# Tuning a nanobody against a bacterial HPt domain

The target is an HPt domain-containing protein from an unclassified bacterium.

Target sequence: MSVETSTVESVLNLAEAMSNLDGDTELLQEIMEIFLETAEGQLAAIQSGIEAGDVKQVAVDAHGMKGGASNFCARNFVNCALKLELKAKEGNLDGAQELLDNMQEAFRELQEVATFINWDEVEKNWNN

Starting nanobody, numbered sequentially along the chain: EVQLVESGGGVVQPGGSLRLSCAASGFTISSYLMYWYRQAAGIERELIAAIFTSGLTYYVDSVKGRFTISRDNSENTMYLQMNSLRAEDTGLYYCARLDKFPRKPGPNTEEFASWGQGTLVTVSS

Co-folded model of the target and the binder:
Amino acid sequence: MSVETSTVESVLNLAEAMSNLDGDTELLQEIMEIFLETAEGQLAAIQSGIEAGDVKQVAVDAHGMKGGASNFCARNFVNCALKLELKAKEGNLDGAQELLDNMQEAFRELQEVATFINWDEVEKNWNN
Amino acid sequence: EVQLVESGGGVVQPGGSLRLSCAASGFTISSYLMYWYRQAAGIERELIAAIFTSGLTYYVDSVKGRFTISRDNSENTMYLQMNSLRAEDTGLYYCARLDKFPRKPGPNTEEFASWGQGTLVTVSS
Repeated sequence: MSVETSTVESVLNLAEAMSNLDGDTELLQEIMEIFLETAEGQLAAIQSGIEAGDVKQVAVDAHGMKGGASNFCARNFVNCALKLELKAKEGNLDGAQELLDNMQEAFRELQEVATFINWDEVEKNWNN
Repeated sequence: EVQLVESGGGVVQPGGSLRLSCAASGFTISSYLMYWYRQAAGIERELIAAIFTSGLTYYVDSVKGRFTISRDNSENTMYLQMNSLRAEDTGLYYCARLDKFPRKPGPNTEEFASWGQGTLVTVSS
């Protein structure tokens, strides 16, 4: 039987992220740190927007988080944020709570993977 | 009170197997990122395996294919099945719980984790 390929790389692909940033390890670390530092507040703002029925706020906030996470190739999170953004752009929030729940789960996985990053090895692998 | 108690260590011949247990109390094991670390004499602790809250698992290359991390949520216990043991696997094995996420990405164990006391694995050569 095939092993499921939903892997740590689908949570965070560091090789792709380094390639996109021309091997700038310090920049990658900095943008990831900023994203991780601010994400809980941004997710809380989306929750509030859903509760208030504010489709414009939800779309803008989901778009912003999608863009931030794209910079370091957090593919699962980006996909979840895109789904919520597109839902809000349709002008309704039916089912948006489930989409936000999925986004929060993807964020939790990203937080967990981030604790394993060995930045010296990331830089060494790029320079080889 | 958060407690982690490792057990199952012992002396085994090269090529043998052991199963380590980490009994958790004071928290629900499936709600936290959980680790196995090992420490050989004269070496810093090294991460060897982790199990995410989602159930996704991570292994370092040196144990991949030989070790399997798992948990039994009904017993609130994490396991490490160690097969094909080698002399370099000798060491003190710890389980750990990540208490909170550090702000900076990268490994942070001492400040942000709760640790068990360890269980000794000796692979006689």

All structures and shifts in binding described here are computed, and none is confirmed by measurement.

## CDR1 and the other loops

The first candidate is L33R, in CDR1, where the leucine rests against target residues E112 and F116. Computed for L33R: much weaker binding to the target. No reliable pose emerges, and the starting design remains the current lead. A long, charged side chain probably fits poorly beside the phenyl ring, even with a glutamate nearby.

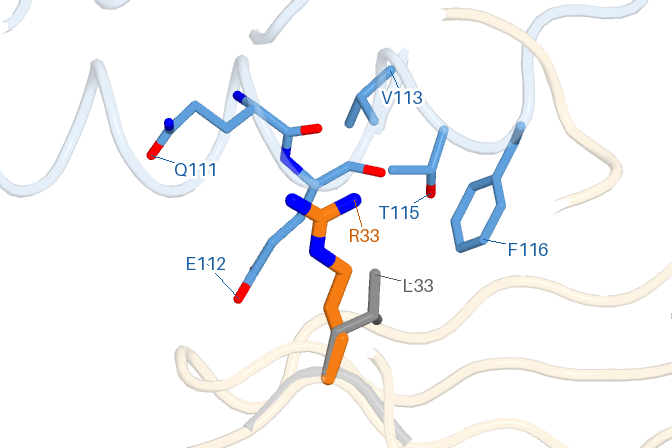
L33R overlaid on the lead's pose near target Q111, E112, V113, T115 and F116, with the old side chain gray, the new one orange and the target's residues blue. Throughout, dashed lines are the polar contacts of just the one model drawn; some don't hold up in repeat predictions, and the text doesn't count them.

G55H+T109V changes a residue in CDR2 and another in CDR3, neither in steady contact with the target. The predicted outcome is a gain in binding, and the pair enters the current lead. Neither new residue makes steady contact, so the contacts do not explain the gain or show which change matters.

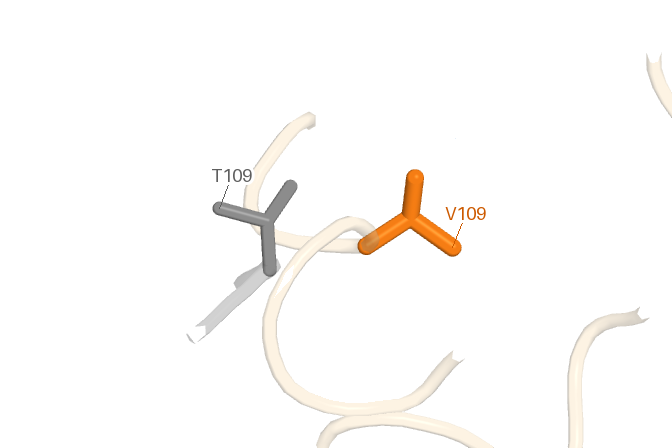
T109V, with no target residue close enough to draw.

Next is P105E+G106K, in CDR3. The proline lies against target M32, E33 and W119 and makes a backbone hydrogen bond to W119, while the glycine bonds backbone to backbone with target A114. The pair may render the binder far less potent at binding than the current lead, according to the prediction. It yields no dependable pose. Two long, charged residues likely disrupt a close-fitting turn, though their effects cannot be separated.

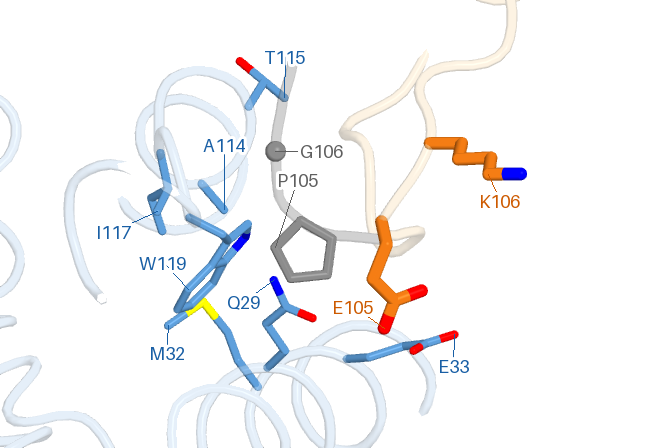
P105E+G106K overlaid on the lead's pose, near target M32, E33, A114 and W119.

## CDR2 and the target helices

L56S replaces a CDR2 leucine that only grazes target S10, V11 and E109. Computed for L56S: weaker binding, so leucine stays. Serine brushes only target E109, and binder S31 loses its backbone hydrogen bond to target R108. The leucine's greasy bulk may matter more than its light contacts suggest.

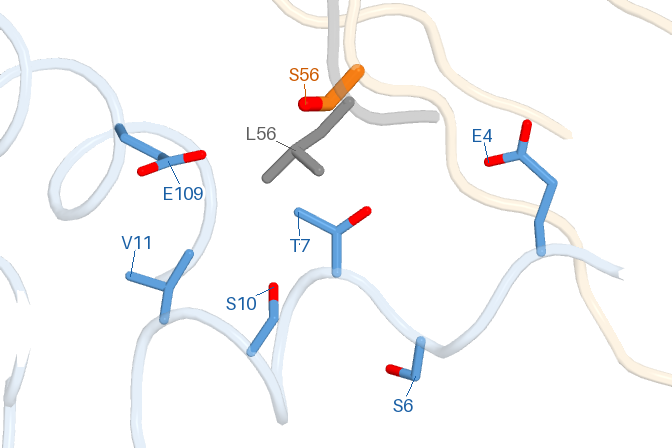
L56S near target S10, V11 and E109.

A50Y changes a CDR2 alanine that sits against target F116. The predicted outcome is a large loss of binding relative to the current lead. No convincing pose is found, probably because a space suited to a methyl group cannot hold a ring.

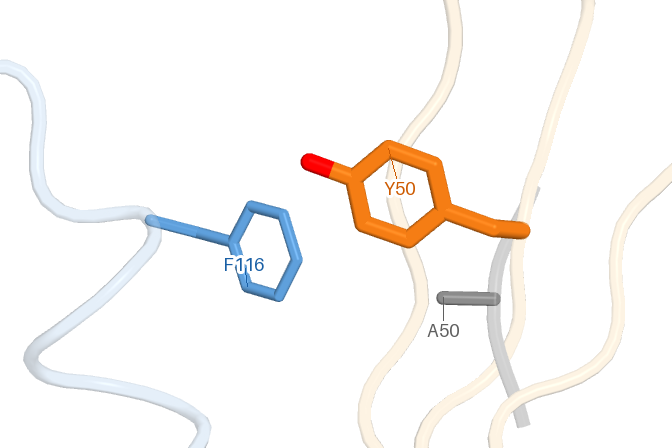
A50Y beside target F116.

F52T swaps out a CDR2 phenylalanine touching target E112, V113 and F116. It may make the binder more potent in predicted binding, and it joins the current lead. Threonine still meets target E112 and F116. Binder L33 and Y35 trade their contacts with target F116 for packing and a hydrogen bond, respectively, with target T115, while binder D61 nears the like-charged target E121. The smaller side chain may let the surfaces settle together more comfortably.

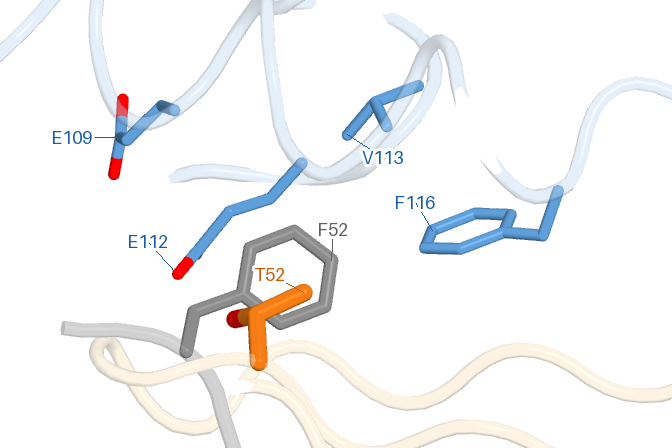
F52T with target E109, E112, V113 and F116.

## The acidic edge and the surface around target F116

K104Q alters a CDR3 lysine that just reaches target E33. Computed for K104Q: essentially unaltered binding, and the current lead keeps its lysine. Glutamine makes the same glancing contact, suggesting that the charge contributes little here.

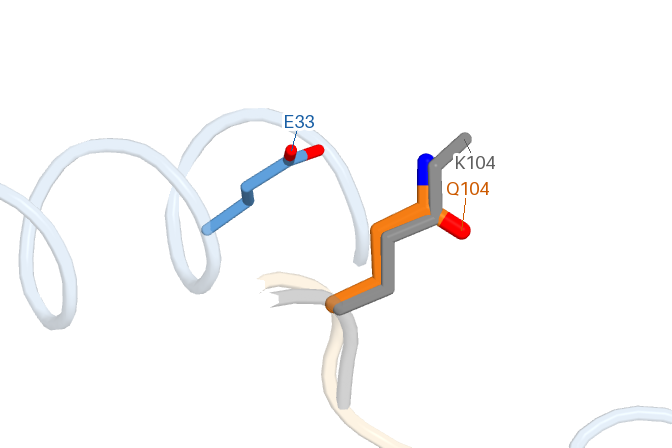
K104Q beside target E33.

Y58K replaces a CDR2 tyrosine that leans on target F116. The predicted outcome is a steep loss of binding. There is no trustworthy pose to inspect, but a flexible, charged lysine is presumably a poor substitute for a flat aromatic surface.

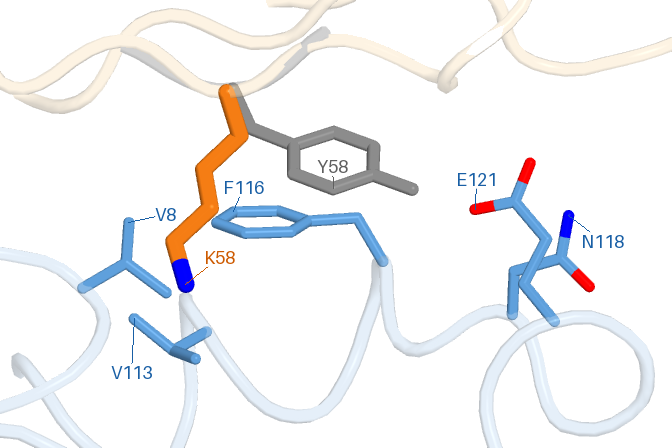
Y58K overlaid on the lead's pose, near target V8, V113, F116, N118 and E121.

A50M returns to the alanine facing target F116. As modelled, it may leave the binder far less potent at binding than the current lead. Methionine still touches that ring and binder P105 gains contact with target A114, but binder T52 loses target F116 and binder L56 loses target S6. As with tyrosine, extra bulk seems to crowd the site.

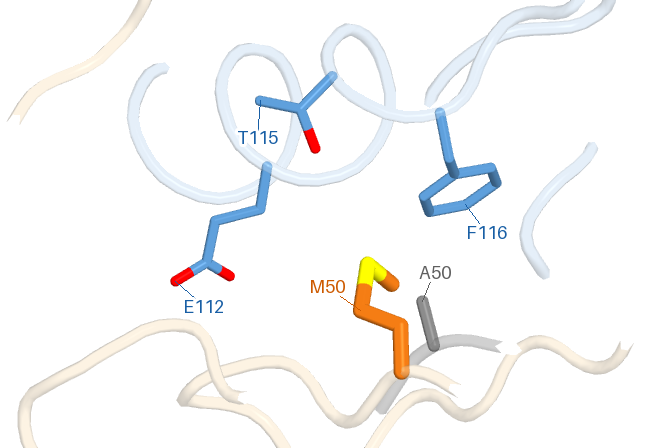
A50M with target E112, T115 and F116.

L56H+Y58W changes two CDR2 residues: the leucine, now against target S6 and T7, and the tyrosine on target F116. Computed for the pair: much weaker binding. Tryptophan keeps the F116 contact, histidine meets target E109 instead, and the whole pose shifts. The larger ring, the lost leucine or both could be responsible.

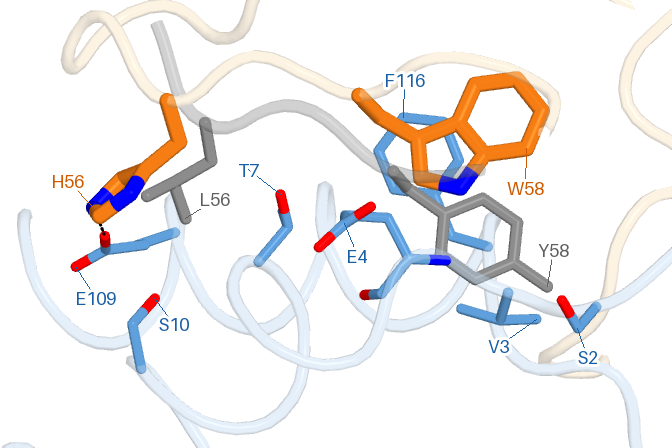
L56H+Y58W near target T7, S10, E109 and F116.

L33Y revisits the CDR1 leucine, which in the current lead touches target E112 and T115. The predicted outcome is a large loss of binding. The complex has no well-defined pose. Taken with the arginine result, this suggests little room for anything much bigger than leucine.

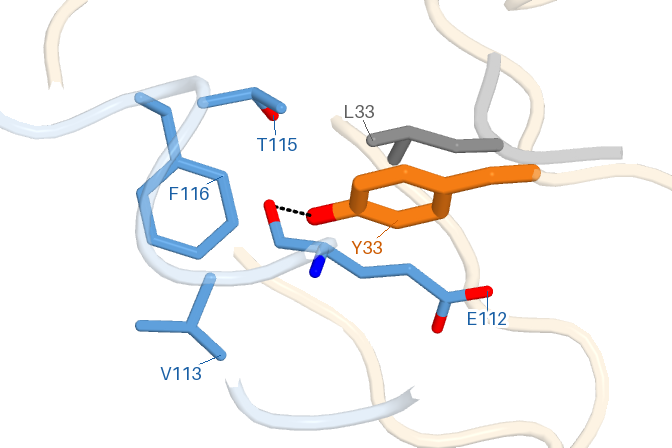
L33Y with target E112, V113, T115 and F116.

## From target F116 to the adjoining loop

L33H+P107N changes that same leucine along with a CDR3 proline that skims target T115, F116 and I117. The pair may render the binder less potent in predicted binding, so neither change is kept. Histidine touches target E112 and F116, asparagine bonds backbone to backbone with target I117, and binder T52 loses target F116. A polar ring may suit binder position 33 poorly, but this candidate does not isolate it.

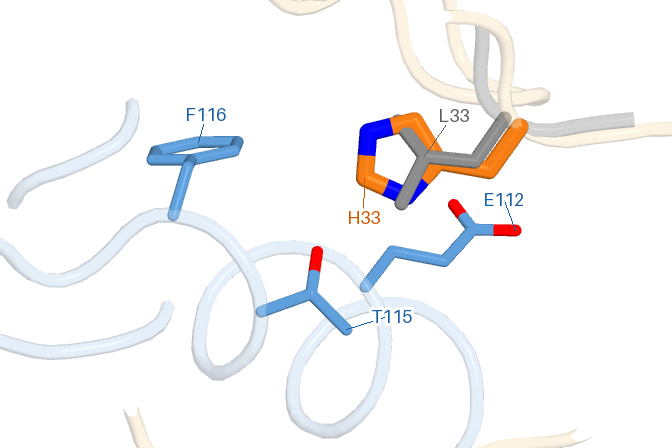
L33H with target E112, T115 and F116.

P107R changes only that lightly engaged proline. Computed for P107R: tighter binding, making this the current lead. Arginine lies along target F116, I117 and N118, hydrogen bonds to the F116 backbone, and pairs its own backbone with that of I117. Binder L33 and Y35 regain target F116 and binder V109 reaches target T115, while binder L56 leaves target S6.

Unlike proline, arginine has a backbone NH to offer. Asparagine also made a backbone bond with target I117, however, so the long side chain's added contacts plausibly contribute too.

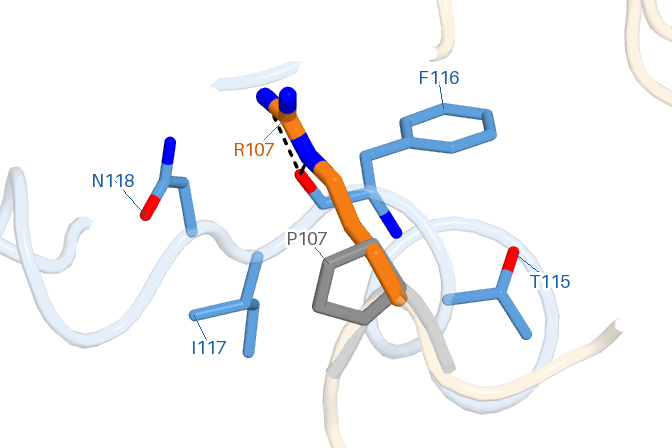
P107R with target T115, F116, I117 and N118.

T52K+Y58F changes the CDR2 threonine on target E112 and F116, plus the tyrosine on the same ring. The predicted outcome is a large loss of binding against the current lead. No reliable pose results. Lysine may be too long and charged for this spot, though the missing tyrosine hydroxyl could also matter.

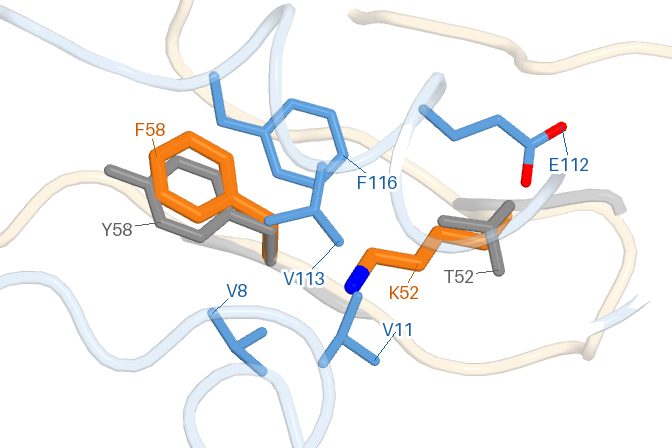
T52K+Y58F overlaid on the lead's pose, near target V8, V11, E112, V113 and F116.

G106L adds a side chain to the CDR3 glycine whose backbone bonds with target A114. By prediction, it may make the binder far less potent at binding than the current lead. Leucine touches target A114 through I117, and binder F101 and P105 pick up target T115 and A114, respectively. But the glycine's bond is gone, binder R103 loses its salt bridge to target E33, and P105 loses both its contact with target M32 and its bond to target W119. The turn probably needs glycine to sit flush.

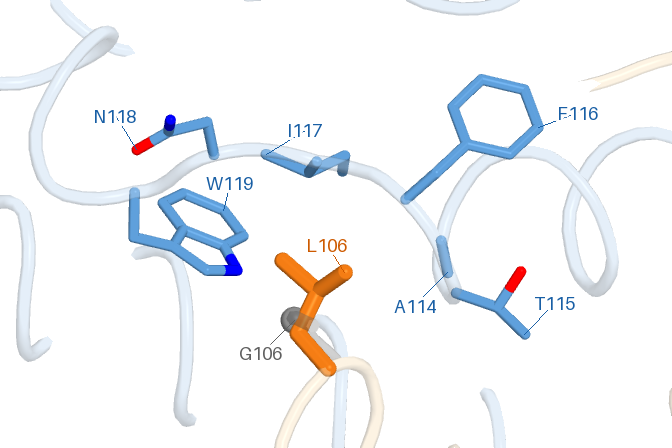
G106L with target A114, T115, F116, I117, N118 and W119.

## The tip of CDR2

S54R replaces a serine that touches and hydrogen bonds to target E109. Computed for S54R: about the same binding, so serine stays. Arginine forms salt bridges with target E105 and E109. Their benefit may be offset by the cost of shedding water and pinning down a flexible side chain.

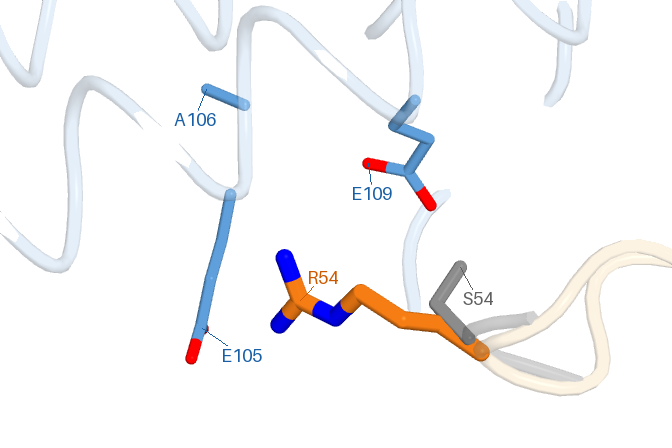
S54R with target E105, A106 and E109.

L56G removes the side chain that now rests on target T7 and V8. The predicted outcome is a large loss of binding. Glycine makes no steady contact, although binder F101 gains one with target T115. As with serine, lost nonpolar packing is a likely cause, and glycine may also loosen the loop.

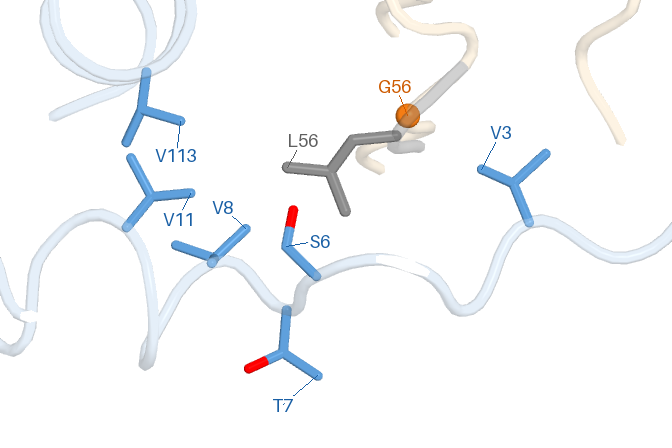
L56G near target S6, T7, V8 and V11.

## The whole interface

The best design carries F52T+G55H+P107R+T109V. It has a confidently modelled interface and is predicted to bind far better than the starting nanobody.

Final sequence: EVQLVESGGGVVQPGGSLRLSCAASGFTISSYLMYWYRQAAGIERELIAAITTSHLTYYVDSVKGRFTISRDNSENTMYLQMNSLRAEDTGLYYCARLDKFPRKPGRNVEEFASWGQGTLVTVSS

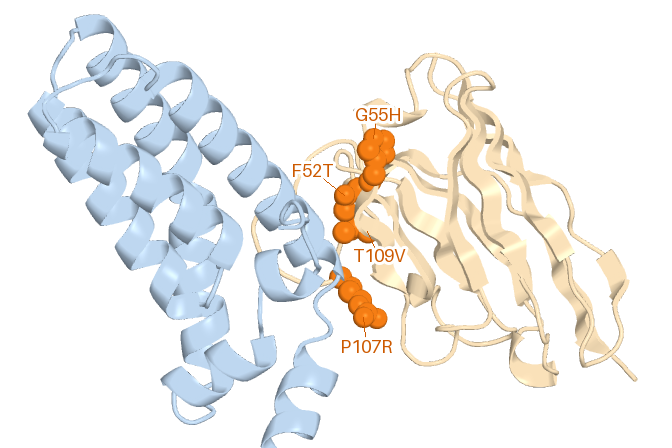
The final complex, with the target pale blue, the binder pale orange and the side chains that differ from the start as orange spheres.

The predictions favor a snug, uncharged cradle for target F116, built from binder L33, Y35, L47, A50, T52 and Y58. That means leucine at 33, a tiny side chain at 50, compact threonine over phenylalanine at 52, and tyrosine at 58. Nearby, binder T53 and S54 supply hydrogen bonds to target E112 and E109, and L56 offers nonpolar bulk to target T7 and V8.

In CDR3, they favor keeping F101 against the target helix, R103 near target E33 and E37, and the P105 and G106 turn intact, with arginine at 107 reaching along the target's I117 loop. Binder H55 and V109 are favored as a pair, for reasons the contacts leave open, while positions 54 and 104 tolerate the alternatives tried. The predictions argue against adding bulk or charge inside the cradle, trimming L56, or giving G106 a side chain, even when a change brings new contacts.